# Fitting a nanobody to the helices and strand edge of a Dabb family protein

The site on this bacterial Dabb family protein poses a mixed chemical problem. Its helical surface exposes nonpolar side chains among charged ones, and next to it runs a strand offering backbone hydrogen-bonding groups and acidic residues. A binder has to cover the greasy parts without stranding polar groups, its own or the target's, away from water.

Target sequence: MSIRHVVLFSFKPATDADLIQRLIDELNALPSVIDEINEWTIVEHVGRRDYAAQFAIIASFDSLDAVNRYLAHPAHVRVVEQALPWIDNLLEHDHPLPSARATRGG

Starting nanobody (VHH): QVQLQESGGGLVQAGGSLRLSCAASGSISSDTPAGWYRQAPGKQRELVAVIVEEATNYADSVKGRFTISRDNAKNTVYLQMDSLRPEDTAVYYCNAILRIQKLEEYWGQGTQVTVSS

Backbone model:
Amino acid sequence: MSIRHVVLFSFKPATDADLIQRLIDELNALPSVIDEINEWTIVEHVGRRDYAAQFAIIASFDSLDAVNRYLAHPAHVRVVEQALPWIDNLLEHDHPLPSARATRGG
Amino acid sequence: QVQLQESGGGLVQAGGSLRLSCAASGSISSDTPAGWYRQAPGKQRELVAVIVEEATNYADSVKGRFTISRDNAKNTVYLQMDSLRPEDTAVYYCNAILRIQKLEEYWGQGTQVTVSS
């Protein structure tokens, strides 16, 4: 059962912009080293509402077990260790994706 | 407030075994990332093993010798260390990522492992 993995997060107000960019770049490198990641994008919020998260990670995995292996992957653990001291808010959400549709000839 | 307490360290001969325990003072979900790190004198703290549910990963230097596991009923994470080498000498720390007020890493106080040749 494929899983959509969504993370909404924001950095603390005084966090250095160069540091933020480095952390985002390290997160974007994860698909190249973690085979479980099927889809991956990080996008920044548009607009000025105070309660919006700054960033969204939108990813997909083949199963919840694959999400757990991703979370346990050393590359992921390392990036999280570097990022967490600077995170103001983080929410995570996993939900099942619908089954792929078959294409038929004929 | 959740506290992490390591135990099981000590002095052991090379080739021997130890089992470290990390007990949590409160209930922690089994899909919360938890792990073991170690720090030798003058070295940076390094990841040894991590567990999320049944998914595990290990540093290359300990693969095949160390096993991380979890007993959810006891709120305890274990590190079974076999075929110990003098290079495994370090203070071992457990950690978990938890939300008490905000999402943070939580660390135990550490337990010393000394492997004599």

Residues are numbered sequentially along each chain, not by an antibody scheme. All structures, and every verdict on whether binding rises, falls or holds, come from computation rather than measurement.

In the starting model, the nanobody's CDR2 lies along the target's helical surface from Asn68 to Val77, with framework residues Leu47 and Tyr37 meeting target Val77 and Glu81. CDR3 reaches target Leu84 and the strand at Leu90. Each candidate is made from the running best and compared with it, and all mutations are in the nanobody.

## 1. I97V

Ile97 in CDR3 rests against the target's helical Leu84, and I97V shortens it by a methyl group. The candidate ranks worse, so the starting design remains the running best.

Val97 makes no lasting contact with the target, and the hydrogen bond from binder Tyr37 to target Glu81 also disappears. Valine is probably too short to reach the nonpolar surface that isoleucine covers.

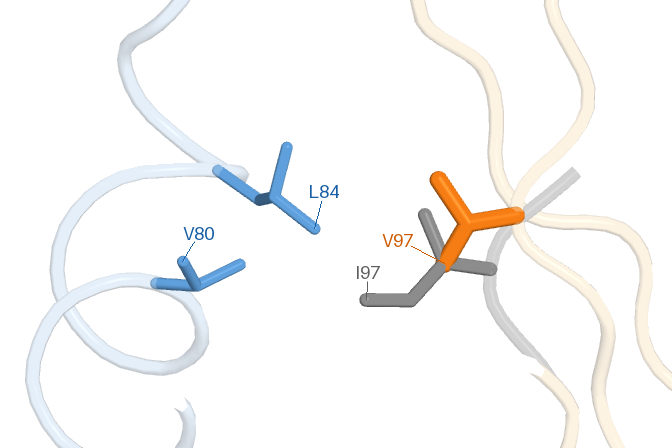
I97V is shown near target Val80 and Leu84, with the old side chain in gray, the new one in orange and target residues in blue. Throughout, dashed lines are the polar contacts of just the one model drawn; only those that persist from model to model count as bonds in the text.

## 2. N57G

N57G removes the side chain of CDR2 Asn57, which lies against target Pro74. The modelled interaction gets stronger, and Gly57 is carried forward.

Glycine only grazes target Ala72 and Pro74, so added contact does not explain the gain. It may help to withdraw a polar amide from a proline ring that cannot hydrogen-bond with it, or to give the backbone more freedom.

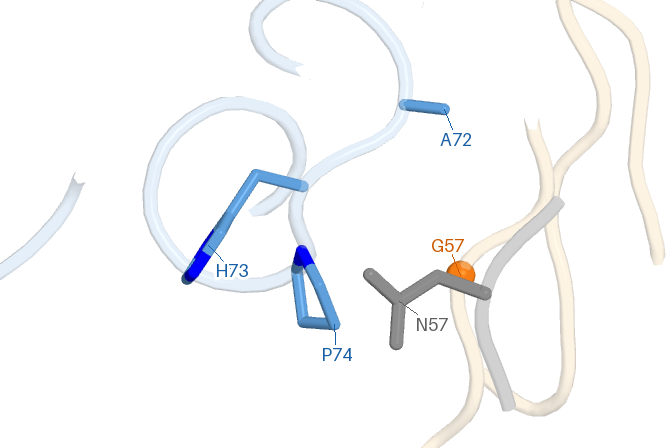
N57G is shown beside target Ala72, His73 and Pro74.

## 3. P33I and E105S

Pro33 in CDR1 has no consistent target contact, while Glu105 in CDR3 touches target Leu84. With P33I and E105S together, the candidate outperforms the running best in silico, and both mutations are kept.

Ile33 brushes target Leu71, His76 and Val77, and Ser105 still meets Leu84. Binder Arg99 trades its hydrogen bond to the target's Leu90 backbone for a salt bridge with Glu92, and binder Gln101 now pairs with Leu90, backbone to backbone. Binder Lys102 also no longer sits near the like charge of target Lys12. Removing an acid from the neighborhood of target Glu81 plausibly helps, but neither mutation can be credited separately.

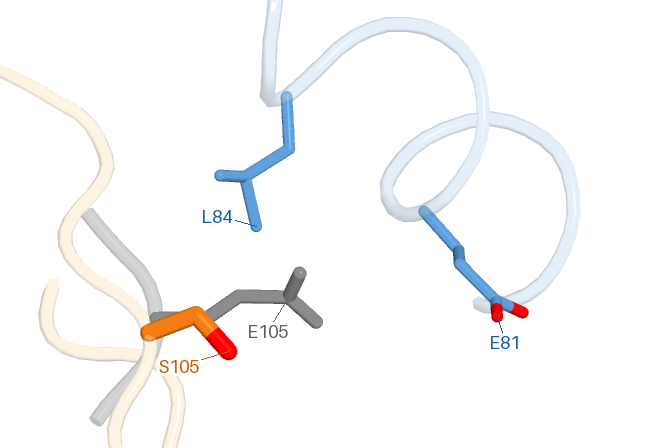
E105S is shown with target Glu81 and Leu84.

## 4. E54D

Glu54 in CDR2 does not consistently touch the target, and E54D shortens it while keeping its charge. The candidate ranks about the same and is not adopted.

Asp54 also stays clear of the target, which probably explains the indifference. Binder Val52 loses contact with target Asn68 at no evident cost.

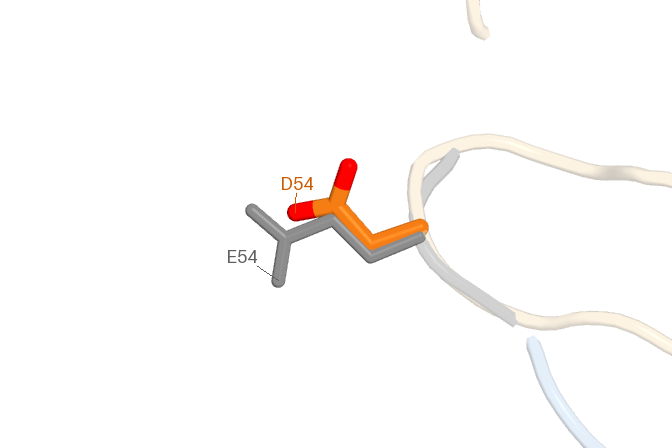
E54D is shown with no target residue close enough to be drawn.

## 5. R99S

R99S replaces the CDR3 arginine that lies against target Glu92 and forms a salt bridge with it. The predicted effect is negative, and Arg99 stays.

Ser99 does not engage the target. The backbone bond from binder Gln101 to target Leu90 goes too, as do the contacts of binder Leu103 with Leu90 and Ser105 with Leu84, although binder Ile100 now reaches Leu90. The long, charged side chain seems both to pair with the acid and to hold CDR3 in position along the strand.

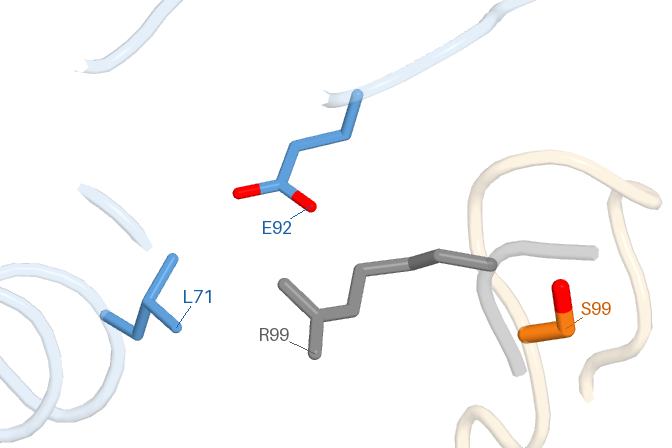
R99S is shown with target Leu71 and Glu92.

## 6. Q101H

Gln101 in CDR3 hydrogen-bonds through its backbone to the backbone of target Leu90. Q101H leaves the modelled interaction essentially unchanged, and the running best stands.

His101 makes the same bond, while binder Val52 slips away from target Asn68. A main-chain interaction needs no particular side chain, which likely accounts for the tolerance.

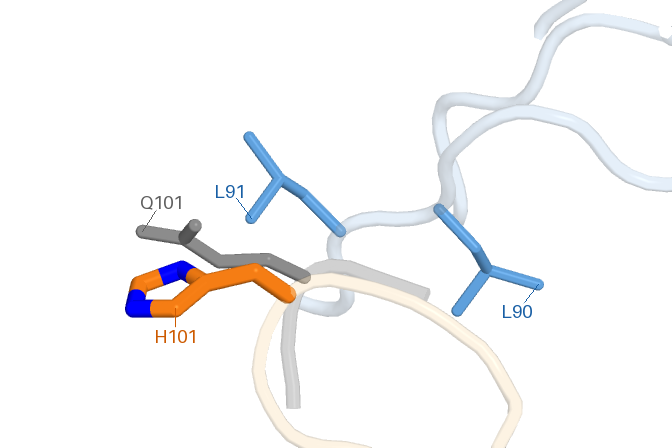
Q101H is shown beside target Leu90 and Leu91.

## 7. A34M and Q101G

A34M enlarges a CDR1 residue with no stable target contact, and Q101G strips the side chain from the residue bonded to the target's Leu90 backbone. This candidate ranks better and becomes the running best, with both mutations.

Met34 remains off the target, Gly101 keeps the backbone bond, and binder Val52 loses its contact with target Asn68. The contacts do not explain the gain. Methionine might support the nanobody's own structure, or glycine might ease the CDR3 turn, but their effects are not separated.

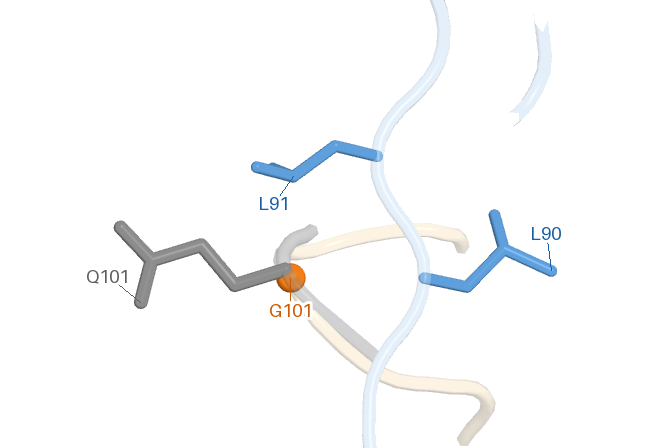
Q101G is shown beside target Leu90 and Leu91.

## 8. I33Y and L103H

Ile33 lightly touches target Leu71, His76 and Val77, while Leu103 in CDR3 nestles against target Leu84, Ile87 and Leu90. With I33Y and L103H, the modelled interaction gets much weaker, and neither is kept.

Tyr33 makes fuller contact with the same residues, but His103 loses Ile87. Also gone are the binder's Gly101 backbone bond, its Ile97 contact with target Val80 and its Ser105 contact with Leu84. A polar ring may suit the aliphatic patch poorly, or the bulky tyrosine may displace the binder; either could be responsible.

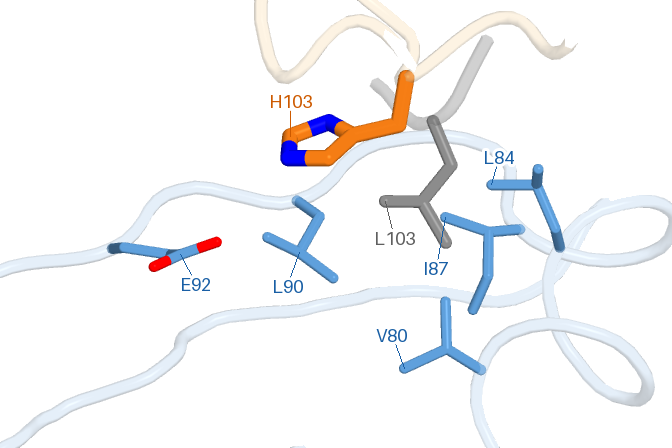
L103H is shown among target Val80, Leu84, Ile87, Leu90 and Glu92.

## 9. A55Y and L103Y

A55Y replaces the small CDR2 residue against target Asn68 and Arg69, and L103Y replaces the leucine on the Leu84, Ile87 and Leu90 patch. The candidate underperforms by a wide margin in silico and is set aside.

Tyr55 keeps the old contacts and adds a hydrogen bond to target Asp65. Tyr103 touches Val80, Leu84 and Leu90 and hydrogen-bonds to Glu92, but misses Ile87. Although contacts appear elsewhere, binder Val52, Glu53 and Ile97 lose target Leu71, Asn68 and Val80, respectively. One or both rings probably shift the binder, and the new hydrogen bonds do not compensate.

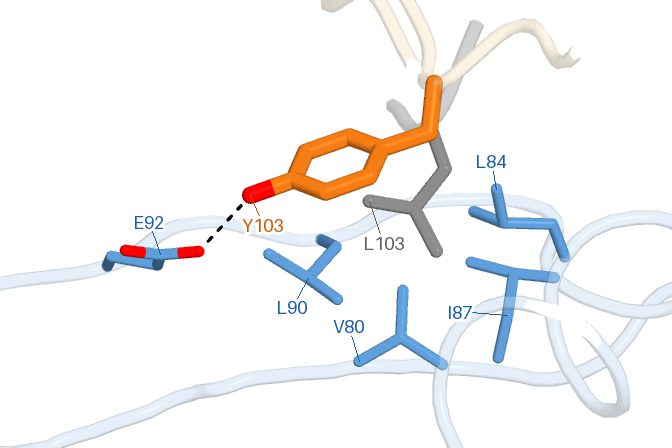
L103Y is shown among target Val80, Leu84, Ile87, Leu90 and Glu92.

## 10. R99L and S105Y

In CDR3, R99L replaces the salt-bridge partner of target Glu92, and S105Y enlarges the serine touching target Leu84. The result ranks worse, so the running best is unchanged.

Tyr105 covers target Glu81 and Leu84, but Leu99 finds no lasting partner. The Gly101 backbone bond breaks, binder Ile97 and Leu103 lose target Val80 and Ile87, and binder Lys102 again approaches target Lys12. As with R99S, the salt bridge and backbone bond vanish together. Losing arginine is therefore a likely cause, though the tyrosine may contribute.

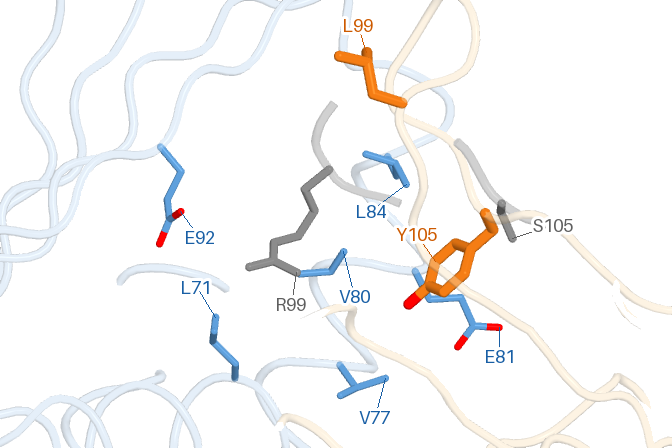
S105Y and R99L are shown with target Leu71, Val77, Val80, Glu81, Leu84 and Glu92.

## 11. V52I

V52I adds a methyl group to the CDR2 valine that sits against target Leu71 and Ala72. The predicted effect is neutral, and valine is retained.

Ile52 touches the same residues. This part of the helix apparently accommodates either branched side chain without rewarding the extra carbon.

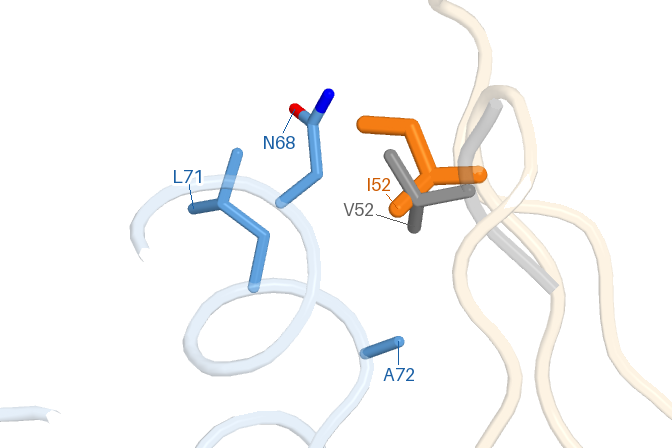
V52I is shown with target Asn68, Leu71 and Ala72.

## 12. L103Q

L103Q puts a polar amide where leucine contacts target Leu84, Ile87 and Leu90. The modelled interaction weakens, and Leu103 stays.

Gln103 holds only Leu84. Binder Ile97 loses target Val80, and the Gly101 backbone bond is lost. With no second mutation involved, the result suggests that glutamine cannot replace leucine's nonpolar fit and that this fit helps seat the neighboring loop.

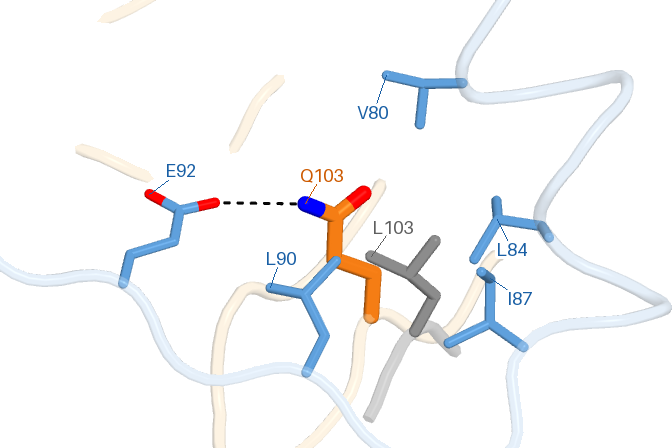
L103Q is shown among target Val80, Leu84, Ile87, Leu90 and Glu92.

## 13. Y58R and L103I

Tyr58 in CDR2 just skims target Pro74, and Leu103 spans target Leu84, Ile87 and Leu90. Combining Y58R with L103I gives a candidate that underperforms in silico, and both are dropped.

Arg58 still skims Pro74, and Ile103 keeps all of leucine's partners. Binder Ile97 loses target Val80, while Val52 regains Asn68. These modest shifts do not clearly explain the decline, which could come from isoleucine's different branching or from the new charge at position 58.

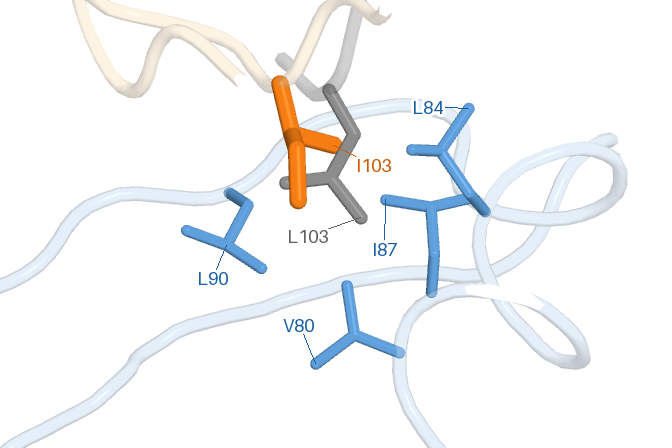
L103I is shown among target Val80, Leu84, Ile87 and Leu90.

## 14. L103V

L103V shortens the side chain lying against target Leu84, Ile87 and Leu90 while keeping it nonpolar. The candidate ranks worse and is not carried forward.

Val103 touches Leu84 and Leu90 but falls short of Ile87. Hydrophobicity alone is apparently insufficient here, and leucine's reach and shape seem to matter too.

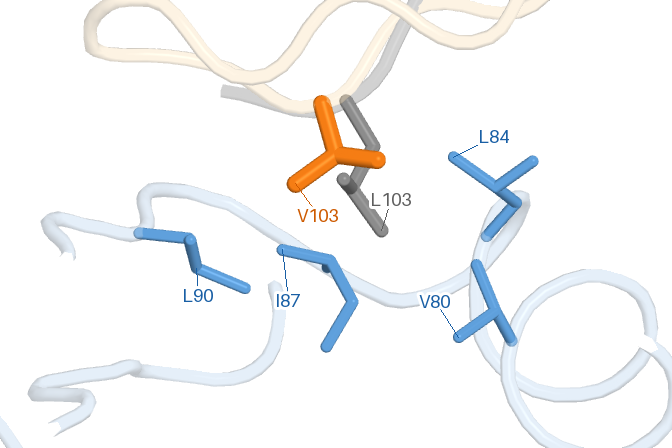
L103V is shown among target Val80, Leu84, Ile87 and Leu90.

## 15. Y58F

Y58F removes the hydroxyl from the CDR2 ring that lightly touches target Pro74. In silico the candidate performs on a par with the running best, which keeps Tyr58.

Phe58 makes the same marginal contact, so the hydroxyl appears to contribute little to this interface.

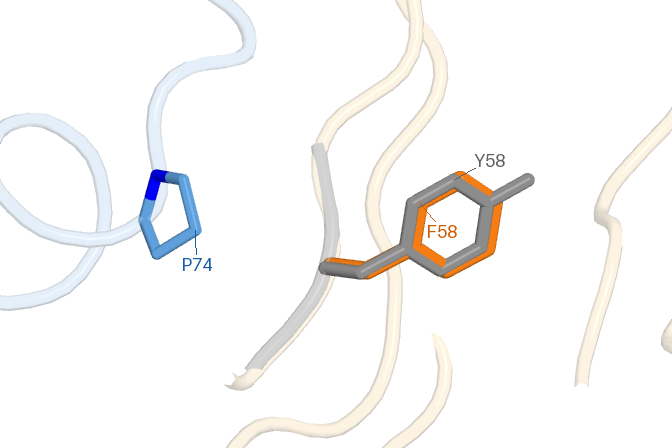
Y58F is shown next to target Pro74.

## 16. I100N

Ile100 in CDR3 has no persistent target contact, and I100N makes it polar. The ranking hardly moves, and the mutation is not adopted.

Asn100 likewise stays off the target, while binder Leu103 exchanges its contact with target Leu90 for one with Val80. Position 100 probably faces solvent, where either chemistry is acceptable.

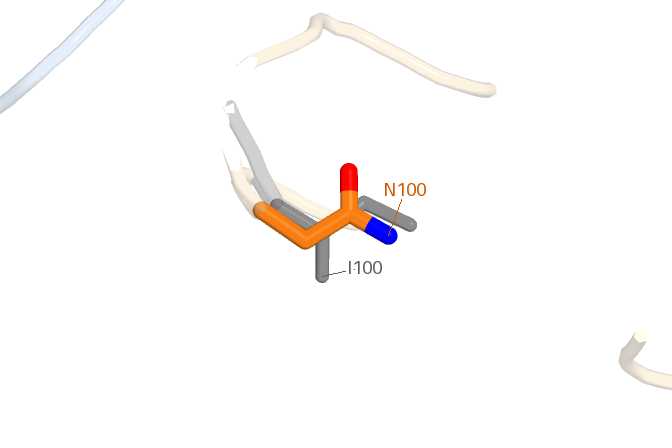
I100N is shown with no target residue near enough to be drawn.

## 17. A55L and L103P

A55L enlarges the alanine against target Asn68 and Arg69, and L103P introduces proline at the Leu84, Ile87 and Leu90 patch. The predicted effect is negative, and neither mutation is retained.

Leu55 keeps alanine's partners, while Pro103 touches Leu84 and Ile87 but loses Leu90. Binder Ile33, Leu47 and Ile97 gain helix contacts, but Val50, Val52 and Glu53 lose target Ala72, Leu71 and Asn68, respectively. The loosening of CDR2 resembles that seen with Tyr55, hinting at crowding, though proline's constraint on the CDR3 backbone could equally be the cause.

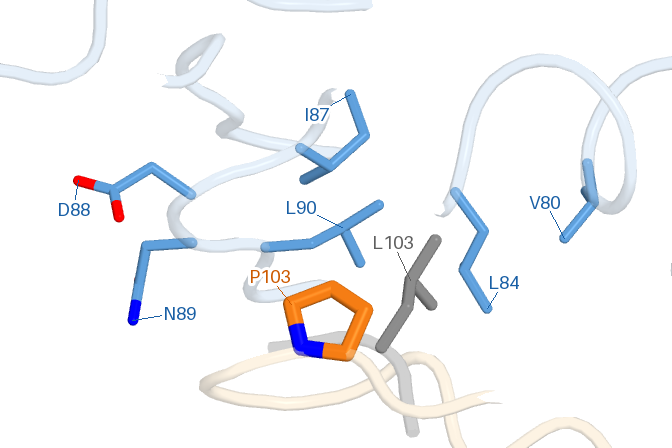
L103P is shown with target Val80, Leu84, Ile87, Asp88, Asn89 and Leu90.

## 18. T56D and L103E

T56D places an acid at a CDR2 position that grazes target Ala72, and L103E places another where leucine meets target Leu84, Ile87 and Leu90. The modelled interaction gets weaker, leaving the running best in place.

Asp56 still grazes Ala72, and Glu103 keeps Leu84 and Leu90 but loses Ile87. Binder Val52 and Arg99 gain contacts with target Asn68 and Leu90. Holding a carboxylate against nonpolar side chains is probably costly, although a share for Asp56 cannot be excluded.

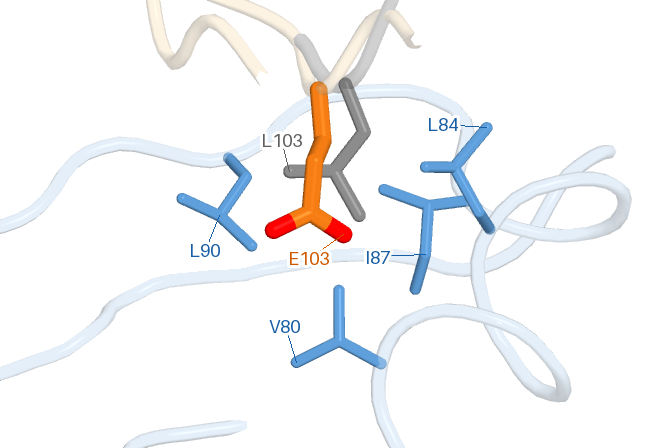
L103E is shown among target Val80, Leu84, Ile87 and Leu90.

## The resulting design

The best design overall is candidate 7, which carries P33I, A34M, N57G, Q101G and E105S. It ranks far better than the start, and its interface is predicted with confidence.

Final nanobody: QVQLQESGGGLVQAGGSLRLSCAASGSISSDTIMGWYRQAPGKQRELVAVIVEEATGYADSVKGRFTISRDNAKNTVYLQMDSLRPEDTAVYYCNAILRIGKLESYWGQGTQVTVSS

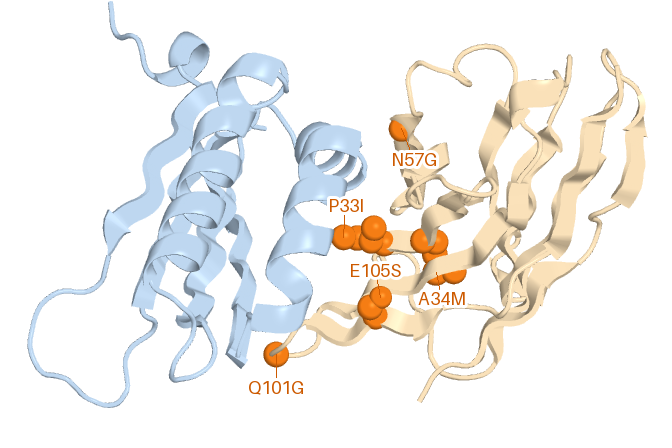
The whole final complex shows the target in pale blue and the binder in pale orange, with side chains that differ from the start as orange spheres.

## What this target wants from a binder

The predictions favor a closely fitted CDR3. Binder Leu103 covers target Leu84, Ile87 and Leu90, and Ile97 reaches Val80 and Leu84. Both appear to need aliphatic side chains of sufficient length, since valine falls short at each. Every candidate replacing Leu103 ranks worse, although only glutamine and valine are tested alone.

At the strand, the predictions favor a long, positive side chain, Arg99, opposite target Glu92, together with a backbone hydrogen bond from position 101 to Leu90. Glutamine, histidine and glycine all support that bond. The best design has a small, neutral serine at 105, beside target Leu84.

On the helical surface, binder Leu47, Val50 and Val52 cover target Leu71, Ala72, Pro74 and Val77, while Tyr37 meets Glu81 and Glu53 and Ala55 lie by Asn68. Glycine is favored over asparagine at 57. Conservative changes at 52, 54 and 58, and a polar residue at 100, make little predicted difference.

The changes to avoid are removing the arginine at 99, shortening 97 or 103, and making 103 polar. Bulky residues at 33, 55 and 105 deserve caution, though each appears only alongside another mutation. Extra contacts or hydrogen bonds bring no predicted gain in the candidates that also disturb the existing fit.